Mutating a minibinder against an ABM domain-containing protein

The starting design was a 76-residue minibinder that laid its second helix along a helical face of its target, an ABM domain-containing protein, with loops and the other helices adding contacts.

Target sequence: MSFYVIASMRAVSAQAADELAVLFTACREHAEKHEPGTLQYQPVRDMQDPLKFKVFEQYAGPEAVAAHTKTDVYRALGRAGKTLFEGGSKGITIERFQAVDAKGKL

Starting design: MEKYNQFSLEDMLIEIVTGGKKEAEDITEEEYKEIDKLQDELMPLYKELIEEDMKGKNLTDEEIFEKLKEKYEEMQ

The binder's Met43, Tyr46, Lys47 and Ile50 gathered around target Pro62, while its acidic side chains paired with target Lys70, Arg75, Lys82, Lys90 and Arg96. All structures and outcomes here were computed, not measured. Each trial mutated the working design, meaning the best binder so far.

1. The first trial made Phe7→Ile, Glu25→Asp, Glu31→Asp and Ile64→Val. Phe7 had touched target Ile94, and Glu25 target Arg79, Lys82 and Ser89; the others had no steady partner. Predicted binding was about the same, so the starting design stayed. Ile7 made a backbone hydrogen bond to target Arg96, and Asp25 kept Lys82 and Ser89 but lost Arg79, so gains may have offset losses.

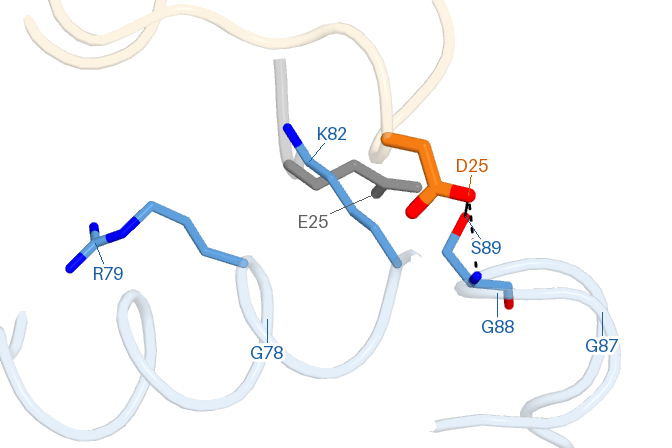
Glu25→Asp near target Arg79, Lys82 and Ser89, with the old side chain gray, the new orange and target residues blue. The close-ups each come from a single predicted structure, whose polar contacts are dashed; the discussion ignores those that don't recur across predictions.

2. Glu23→Tyr and Gln39→Ser replaced a glutamate bonded to target Ser89 and Lys90 and a glutamine resting on target Ala66. The pair made little difference in silico and was dropped. Tyr23 lay against Lys90, perhaps compensating for the lost polar bonds, while Ser39 hardly reached the target.

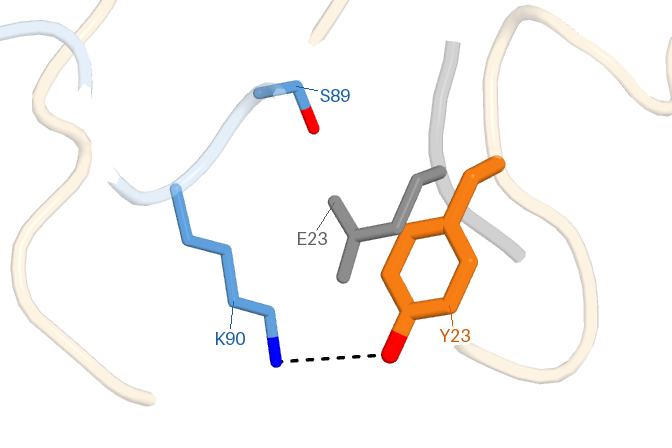
Glu23→Tyr beside target Ser89 and Lys90.

3. Next came Asn5→Gly, Glu25→Ala, Met43→Ala and Glu51→Asp. Glu25 had engaged target Arg79, Lys82 and Ser89, and Met43 target Pro62 and Glu63; the others made little contact. The variant was predicted to bind worse. It could not be placed reliably, plausibly because the alanines stripped two separate patches of contact.

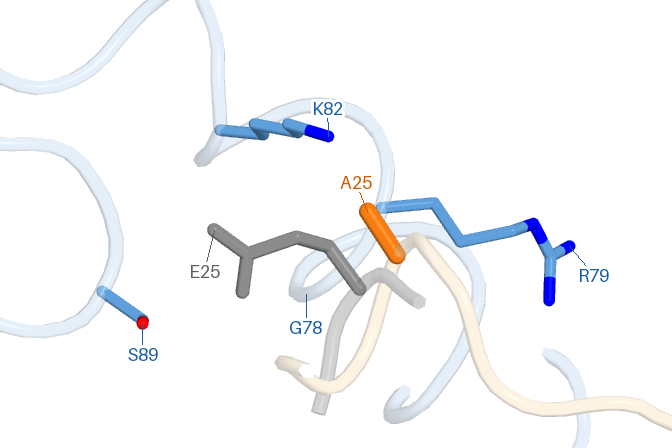
Glu25→Ala near target Arg79, Lys82 and Ser89.

4. Lys47→Phe and Met54→Ala changed a lysine salt-bridged to target Glu63 and a methionine against target Met1 and Gln98. Together they were predicted to weaken binding. The pose was uncertain, but phenylalanine cannot form that bridge, and alanine offers little packing surface.

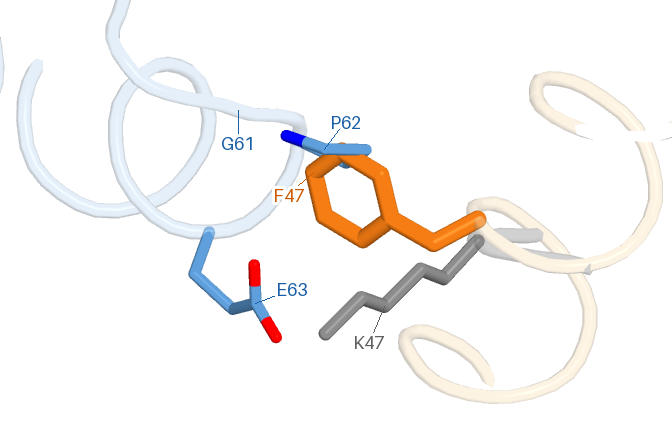
Lys47→Phe, overlaid on the earlier pose, by target Pro62 and Glu63.

5. This trial combined Asp11→Gln, Gln39→Leu, Met43→Phe and Leu59→Ile. Only Gln39, on target Ala66, and Met43, on target Pro62 and Glu63, had steady contacts. The variant outperformed the start in silico and became the working design. In a shifted pose, Leu39 covered target Ala66, Thr69 and Lys70, and Phe43 added Ala66 to methionine's partners. Gln11 hydrogen-bonded to target Ser89, and the Ile59 backbone to target Arg96. Broader hydrophobic packing likely helped, though no mutation was isolated.

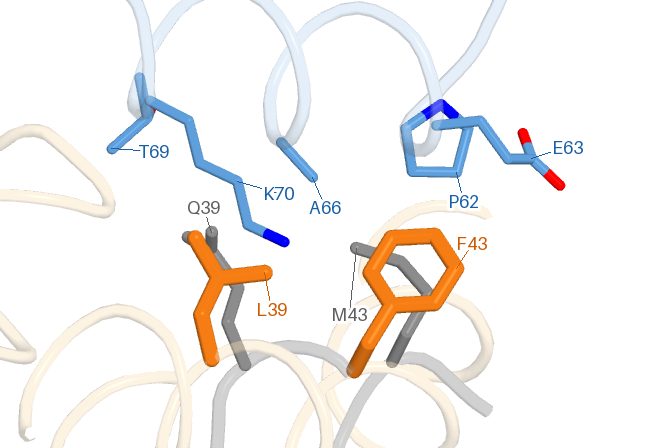
Met43→Phe and Gln39→Leu with target Pro62, Ala66 and Thr69.

6. Gln6→Asn, Glu10→Leu and Asp61→His followed. By then Gln6 touched target Ile94, Glu10 met target Thr69 and Tyr74, and Asp61 paired with target Arg96. The set was predicted to strengthen binding and was kept. Asn6 formed a backbone-to-backbone hydrogen bond with Ile94, Leu10 nestled against Thr69 and Tyr74, and His61 engaged both Ile94 and Arg96. A closer fit along the target strand and a nonpolar neighbor for the tyrosine may both have contributed.

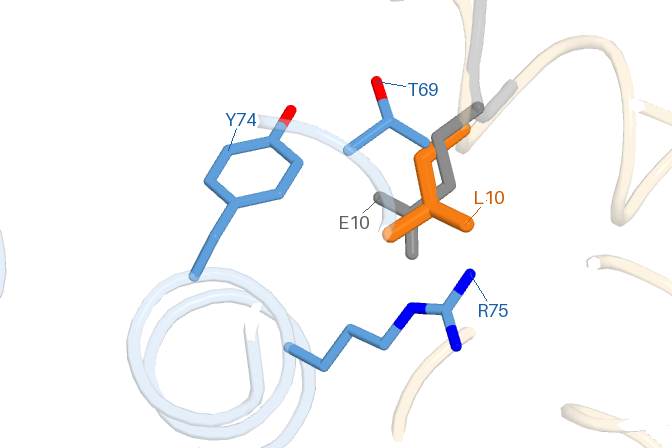
Glu10→Leu beside target Thr69, Tyr74 and Arg75.

7. Asn6→Leu and Leu9→Ile altered residues touching target Thr93 and Ile94, and target Val65, respectively. The result was predicted to bind far worse. Leu6 only grazed Ile94, without the backbone bond, and Ile9 left Val65, suggesting that shape mattered more here than hydrophobicity.

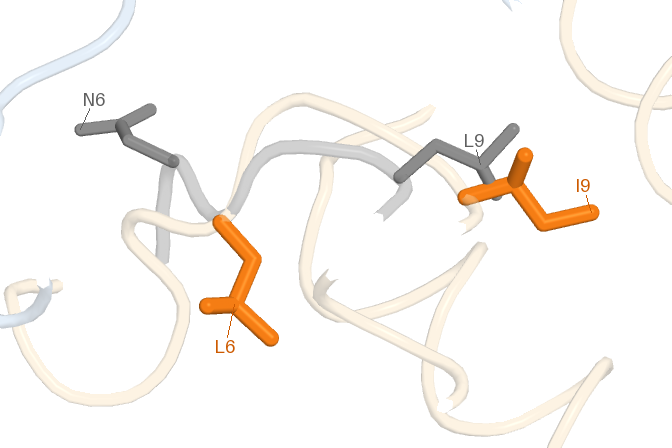
Asn6→Leu and Leu9→Ile, with the old binder overlaid on the new pose.

8. Glu23→Tyr returned, now with Tyr32→Glu. Glu23 had paired with target Lys90, and Tyr32 had leaned on target Arg75. Predicted to bind better, this became the working design. Tyr23 lay along Lys90, and Glu32 formed salt bridges with target Arg75 and Arg79. Those bridges are a tempting explanation, since Tyr23 had brought no gain earlier, though in different company.

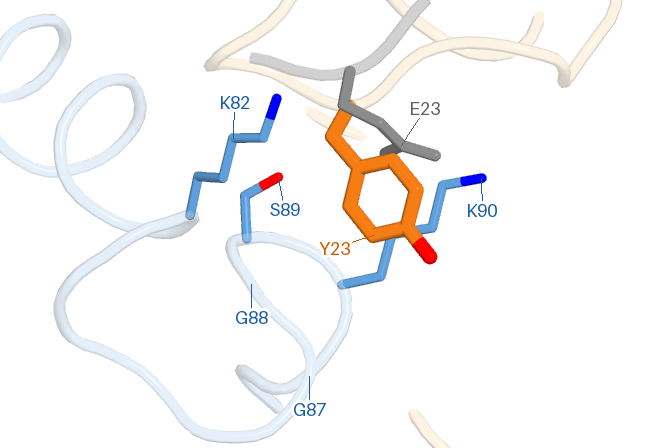
Glu23→Tyr near target Ser89 and Lys90.

9. The next mutations were Leu10→Glu, Tyr23→Gln and Glu25→Asp. Leu10 had touched target Thr69, Tyr74 and Arg75; Tyr23, target Lys90; and Glu25, target Arg79, Lys82 and Ser89. The variant underperformed badly in silico. No dependable pose emerged; losing the leucine and aromatic packing may have been responsible.

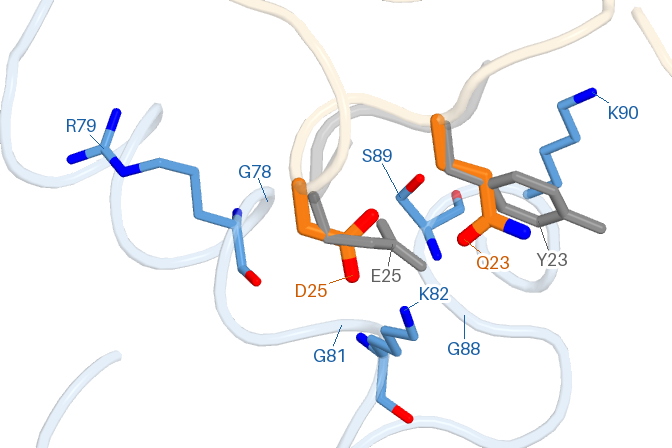
Glu25→Asp and Tyr23→Gln, overlaid on the earlier pose, near target Lys82, Ser89 and Lys90.

10. Asn6→Val, Asp36→Asn, Asp40→Tyr and Ile50→Phe came together. Asn6 had bonded to target Ile94, the aspartates to target Arg75 and Lys70, and Ile50 sat among target Phe3, Pro62 and Arg96. They were predicted to weaken binding greatly. Placement was unreliable, but removing both acids probably cost favorable charge pairing.

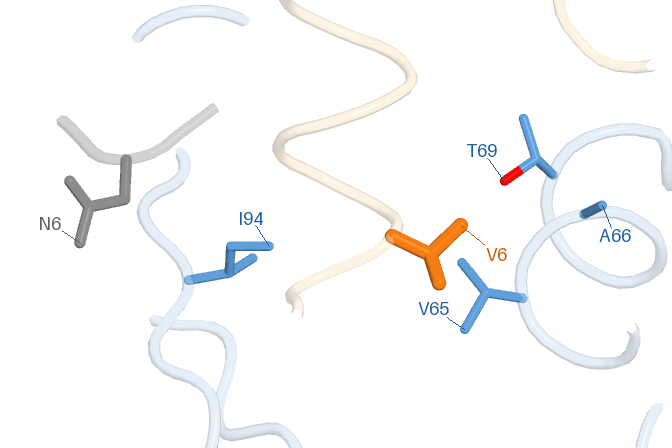
Asn6→Val, overlaid on the earlier pose, with target Val65 and Ile94.

11. Gly20→Leu, Asp40→Trp and Lys47→Trp replaced a glycine grazing target Lys90 and the charged partners of target Lys70 and Glu63. This design was predicted to bind much worse. Its pose was unresolved, perhaps because bulky rings had displaced complementary charges.

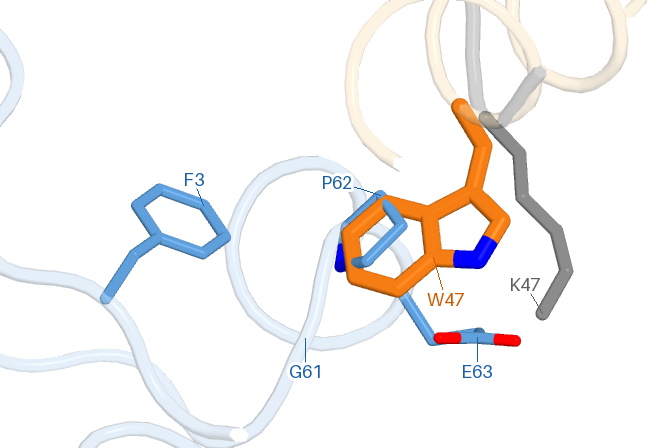
Lys47→Trp, overlaid on the earlier pose, by target Pro62 and Glu63.

12. Val17→Leu and Ile35→Val changed one residue without steady target contact and one that brushed target Arg75. The pair was predicted to strengthen binding and was carried forward. Neither new residue gained a partner, so the contacts did not explain the improvement.

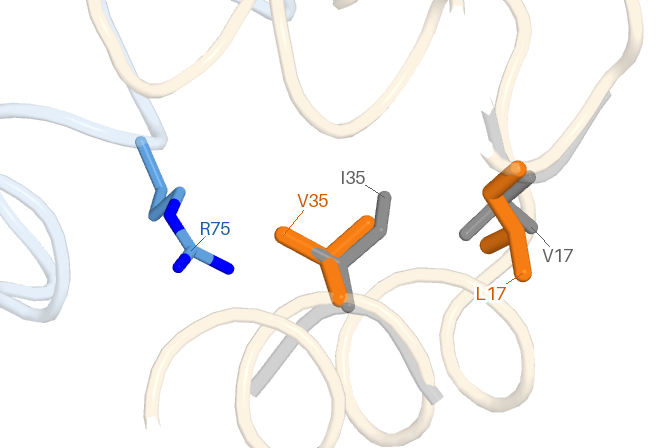
Ile35→Val and Val17→Leu with target Arg75.

13. Asp26→Ser and Ile50→Ala exchanged an aspartate paired with target Lys82 and the isoleucine among target Phe3, Pro62 and Arg96. In silico, the variant greatly underperformed the working design. Both positions lost steady contact and the binder shifted, suggesting that one or both had anchored it.

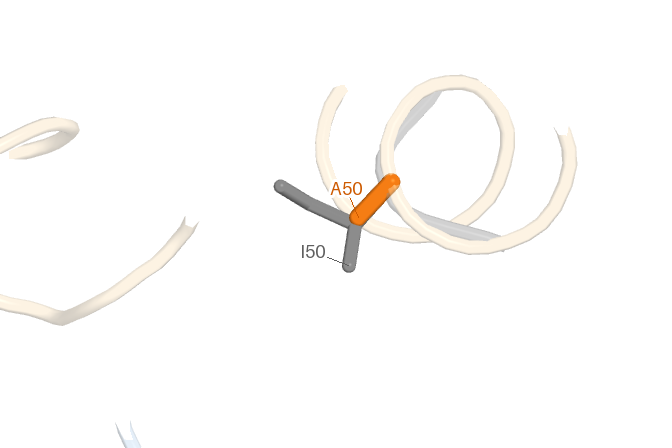
Ile50→Ala, with the old binder overlaid on the new pose.

14. This trial made Leu9→Ser, Ala24→His, Lys47→Phe and His61→Asp. On the target, Leu9 had touched Val65; Ala24, Gly78; Lys47, Pro62 and Glu63; and His61, Ile94 and Arg96. Binding was predicted to weaken sharply. Without a trustworthy pose, lost packing, a lost salt bridge and crowding at Gly78 all remained possible causes.

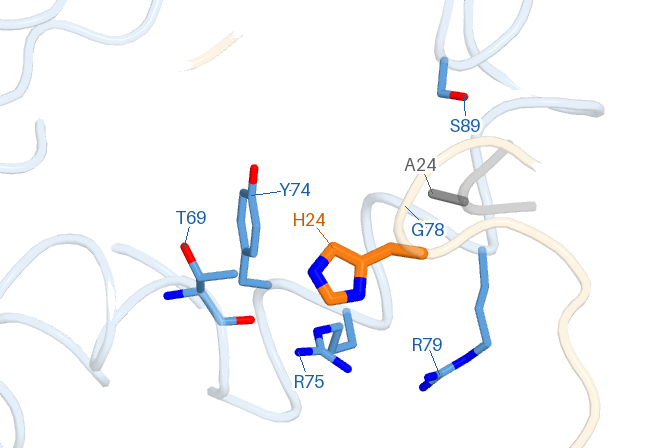
Ala24→His, overlaid on the earlier pose, near target Arg75, Gly78 and Arg79.

15. Ala24→Leu and Lys47→Glu revisited the alanine on target Gly78 and the lysine paired with target Glu63. The variant was predicted to bind worse. Leu24 additionally reached target Arg75 and Arg79, while Glu47 kept target Pro62 but lost the bridge. Setting an acid near Glu63 may have outweighed the added packing.

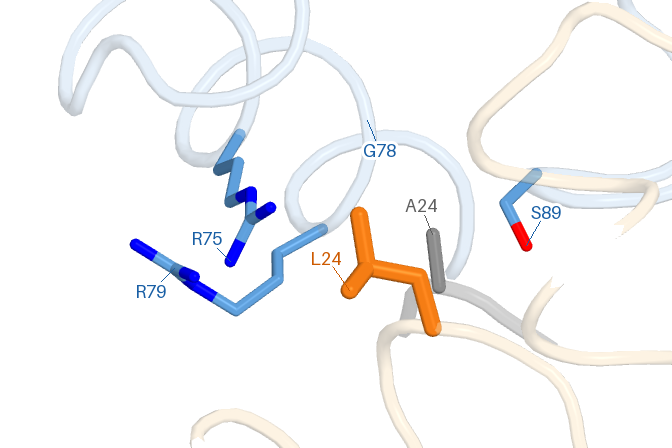
Ala24→Leu beside target Arg75, Gly78 and Arg79.

16. Met54→Phe and Thr60→Ser replaced a methionine on target Met1 and Phe3 and a threonine skimming target Arg96. Predicted binding hardly moved, and the working design stood. Phe54 added a backbone hydrogen bond to target Gln98 but covered the same pair, so either hydrophobic side chain seemed adequate.

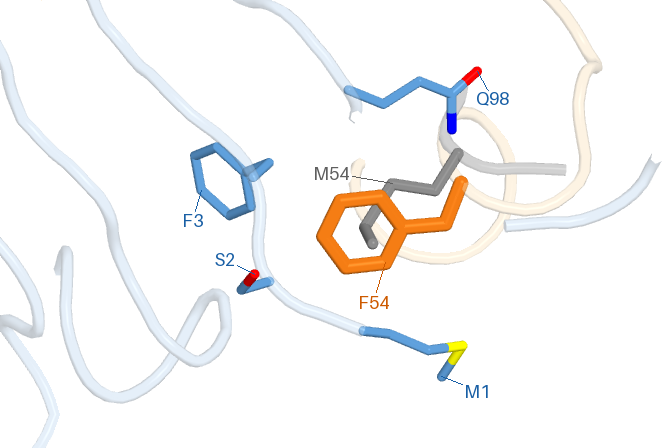
Met54→Phe with target Met1, Phe3 and Gln98.

17. Tyr23→Glu and Phe43→Arg changed the rings lying on target Lys90 and on target Pro62, Glu63 and Ala66. The combination was predicted to bind far worse. No pose was convincing. Since earlier working designs had tolerated Glu23, arginine on a largely nonpolar patch was the likelier cause.

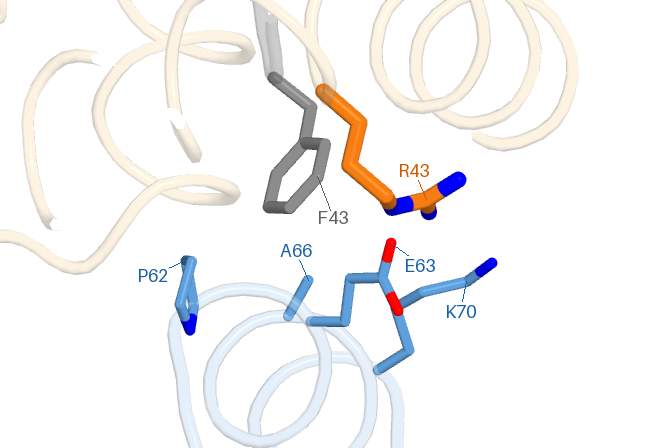
Phe43→Arg near target Pro62, Glu63 and Ala66.

18. Glu32→Phe and Leu39→Ile altered a glutamate paired with target Arg79 and the leucine over target Ala66, Thr69 and Lys70. This variant underperformed in silico. Ile39 kept the same partners, whereas Phe32 rested on target Arg75 and Arg79 without a salt bridge, suggesting that those arginines favored an acid over a ring.

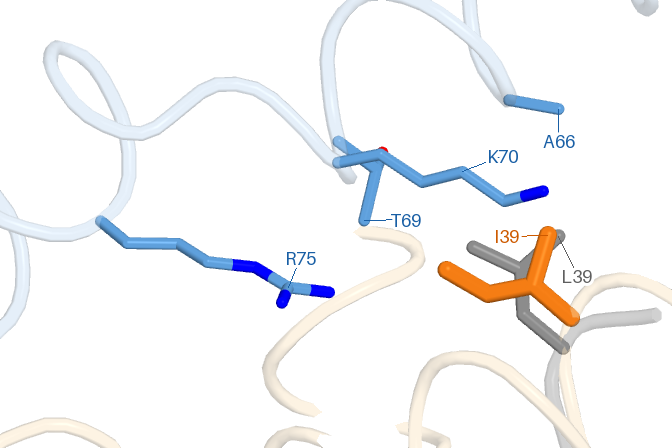
Leu39→Ile beside target Ala66, Thr69 and Lys70.

19. Leu10→Glu, Gln11→Asp, Leu39→Ser and Tyr46→Trp were tried together. The leucines had covered the target from Ala66 to Arg75, Gln11 had brushed target Ser89, and Tyr46 had touched target Pro62. The set was predicted to weaken binding severely. Glu10 paired with Arg75 and Trp46 added target Val65, but Ser39 only grazed target Lys70. The new contacts apparently could not replace the leucines' packing.

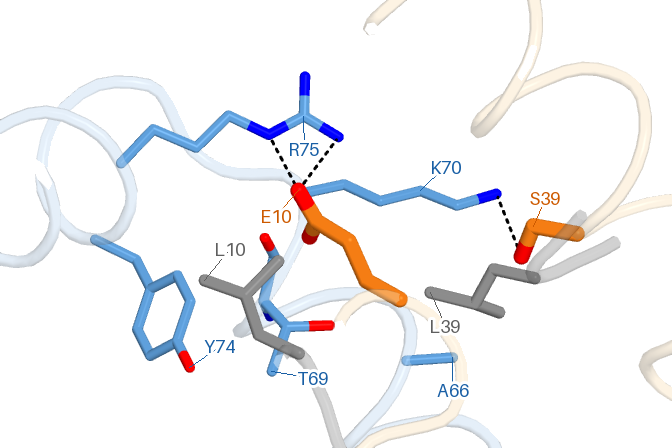
Leu10→Glu and Leu39→Ser with target Thr69, Lys70, Tyr74 and Arg75.

The best design came from trial 12, carried the mutations of trials 5, 6, 8 and 12, and was predicted to bind far better than the start, with a confidently modelled interface.

Final design: MEKYNNFSLLQMLIEILTGGKKYAEDITEEEEKEVDKLLDELFPLYKELIEEDMKGKNITHEEIFEKLKEKYEEMQ

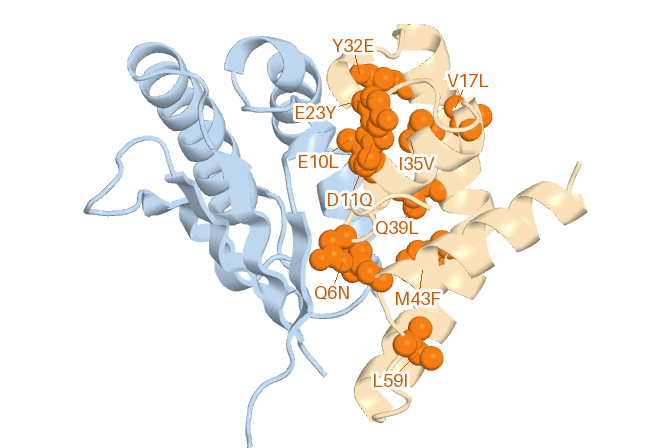
The final complex, with the target pale blue, the binder pale orange and side chains that differ from the start as orange spheres.

Although mutations always came in groups, the predictions favored a hydrophobic center: binder Leu10 and Leu39 around target Thr69, binder Phe43, Tyr46 and Ile50 around target Pro62, and binder Leu9 on target Val65. Along the target strand at Ile94 and Arg96, they favored hydrogen bonding from binder Asn6 and His61. Around the center they favored complementary charge, with binder acids at 25, 26, 32, 36 and 40 facing the target's lysines and arginines, and binder Lys47 facing target Glu63. The changes to avoid, by these predictions, were shrinking or charging the central hydrophobic residues, making position 6 aliphatic, and trading salt bridges for bulky hydrophobic rings.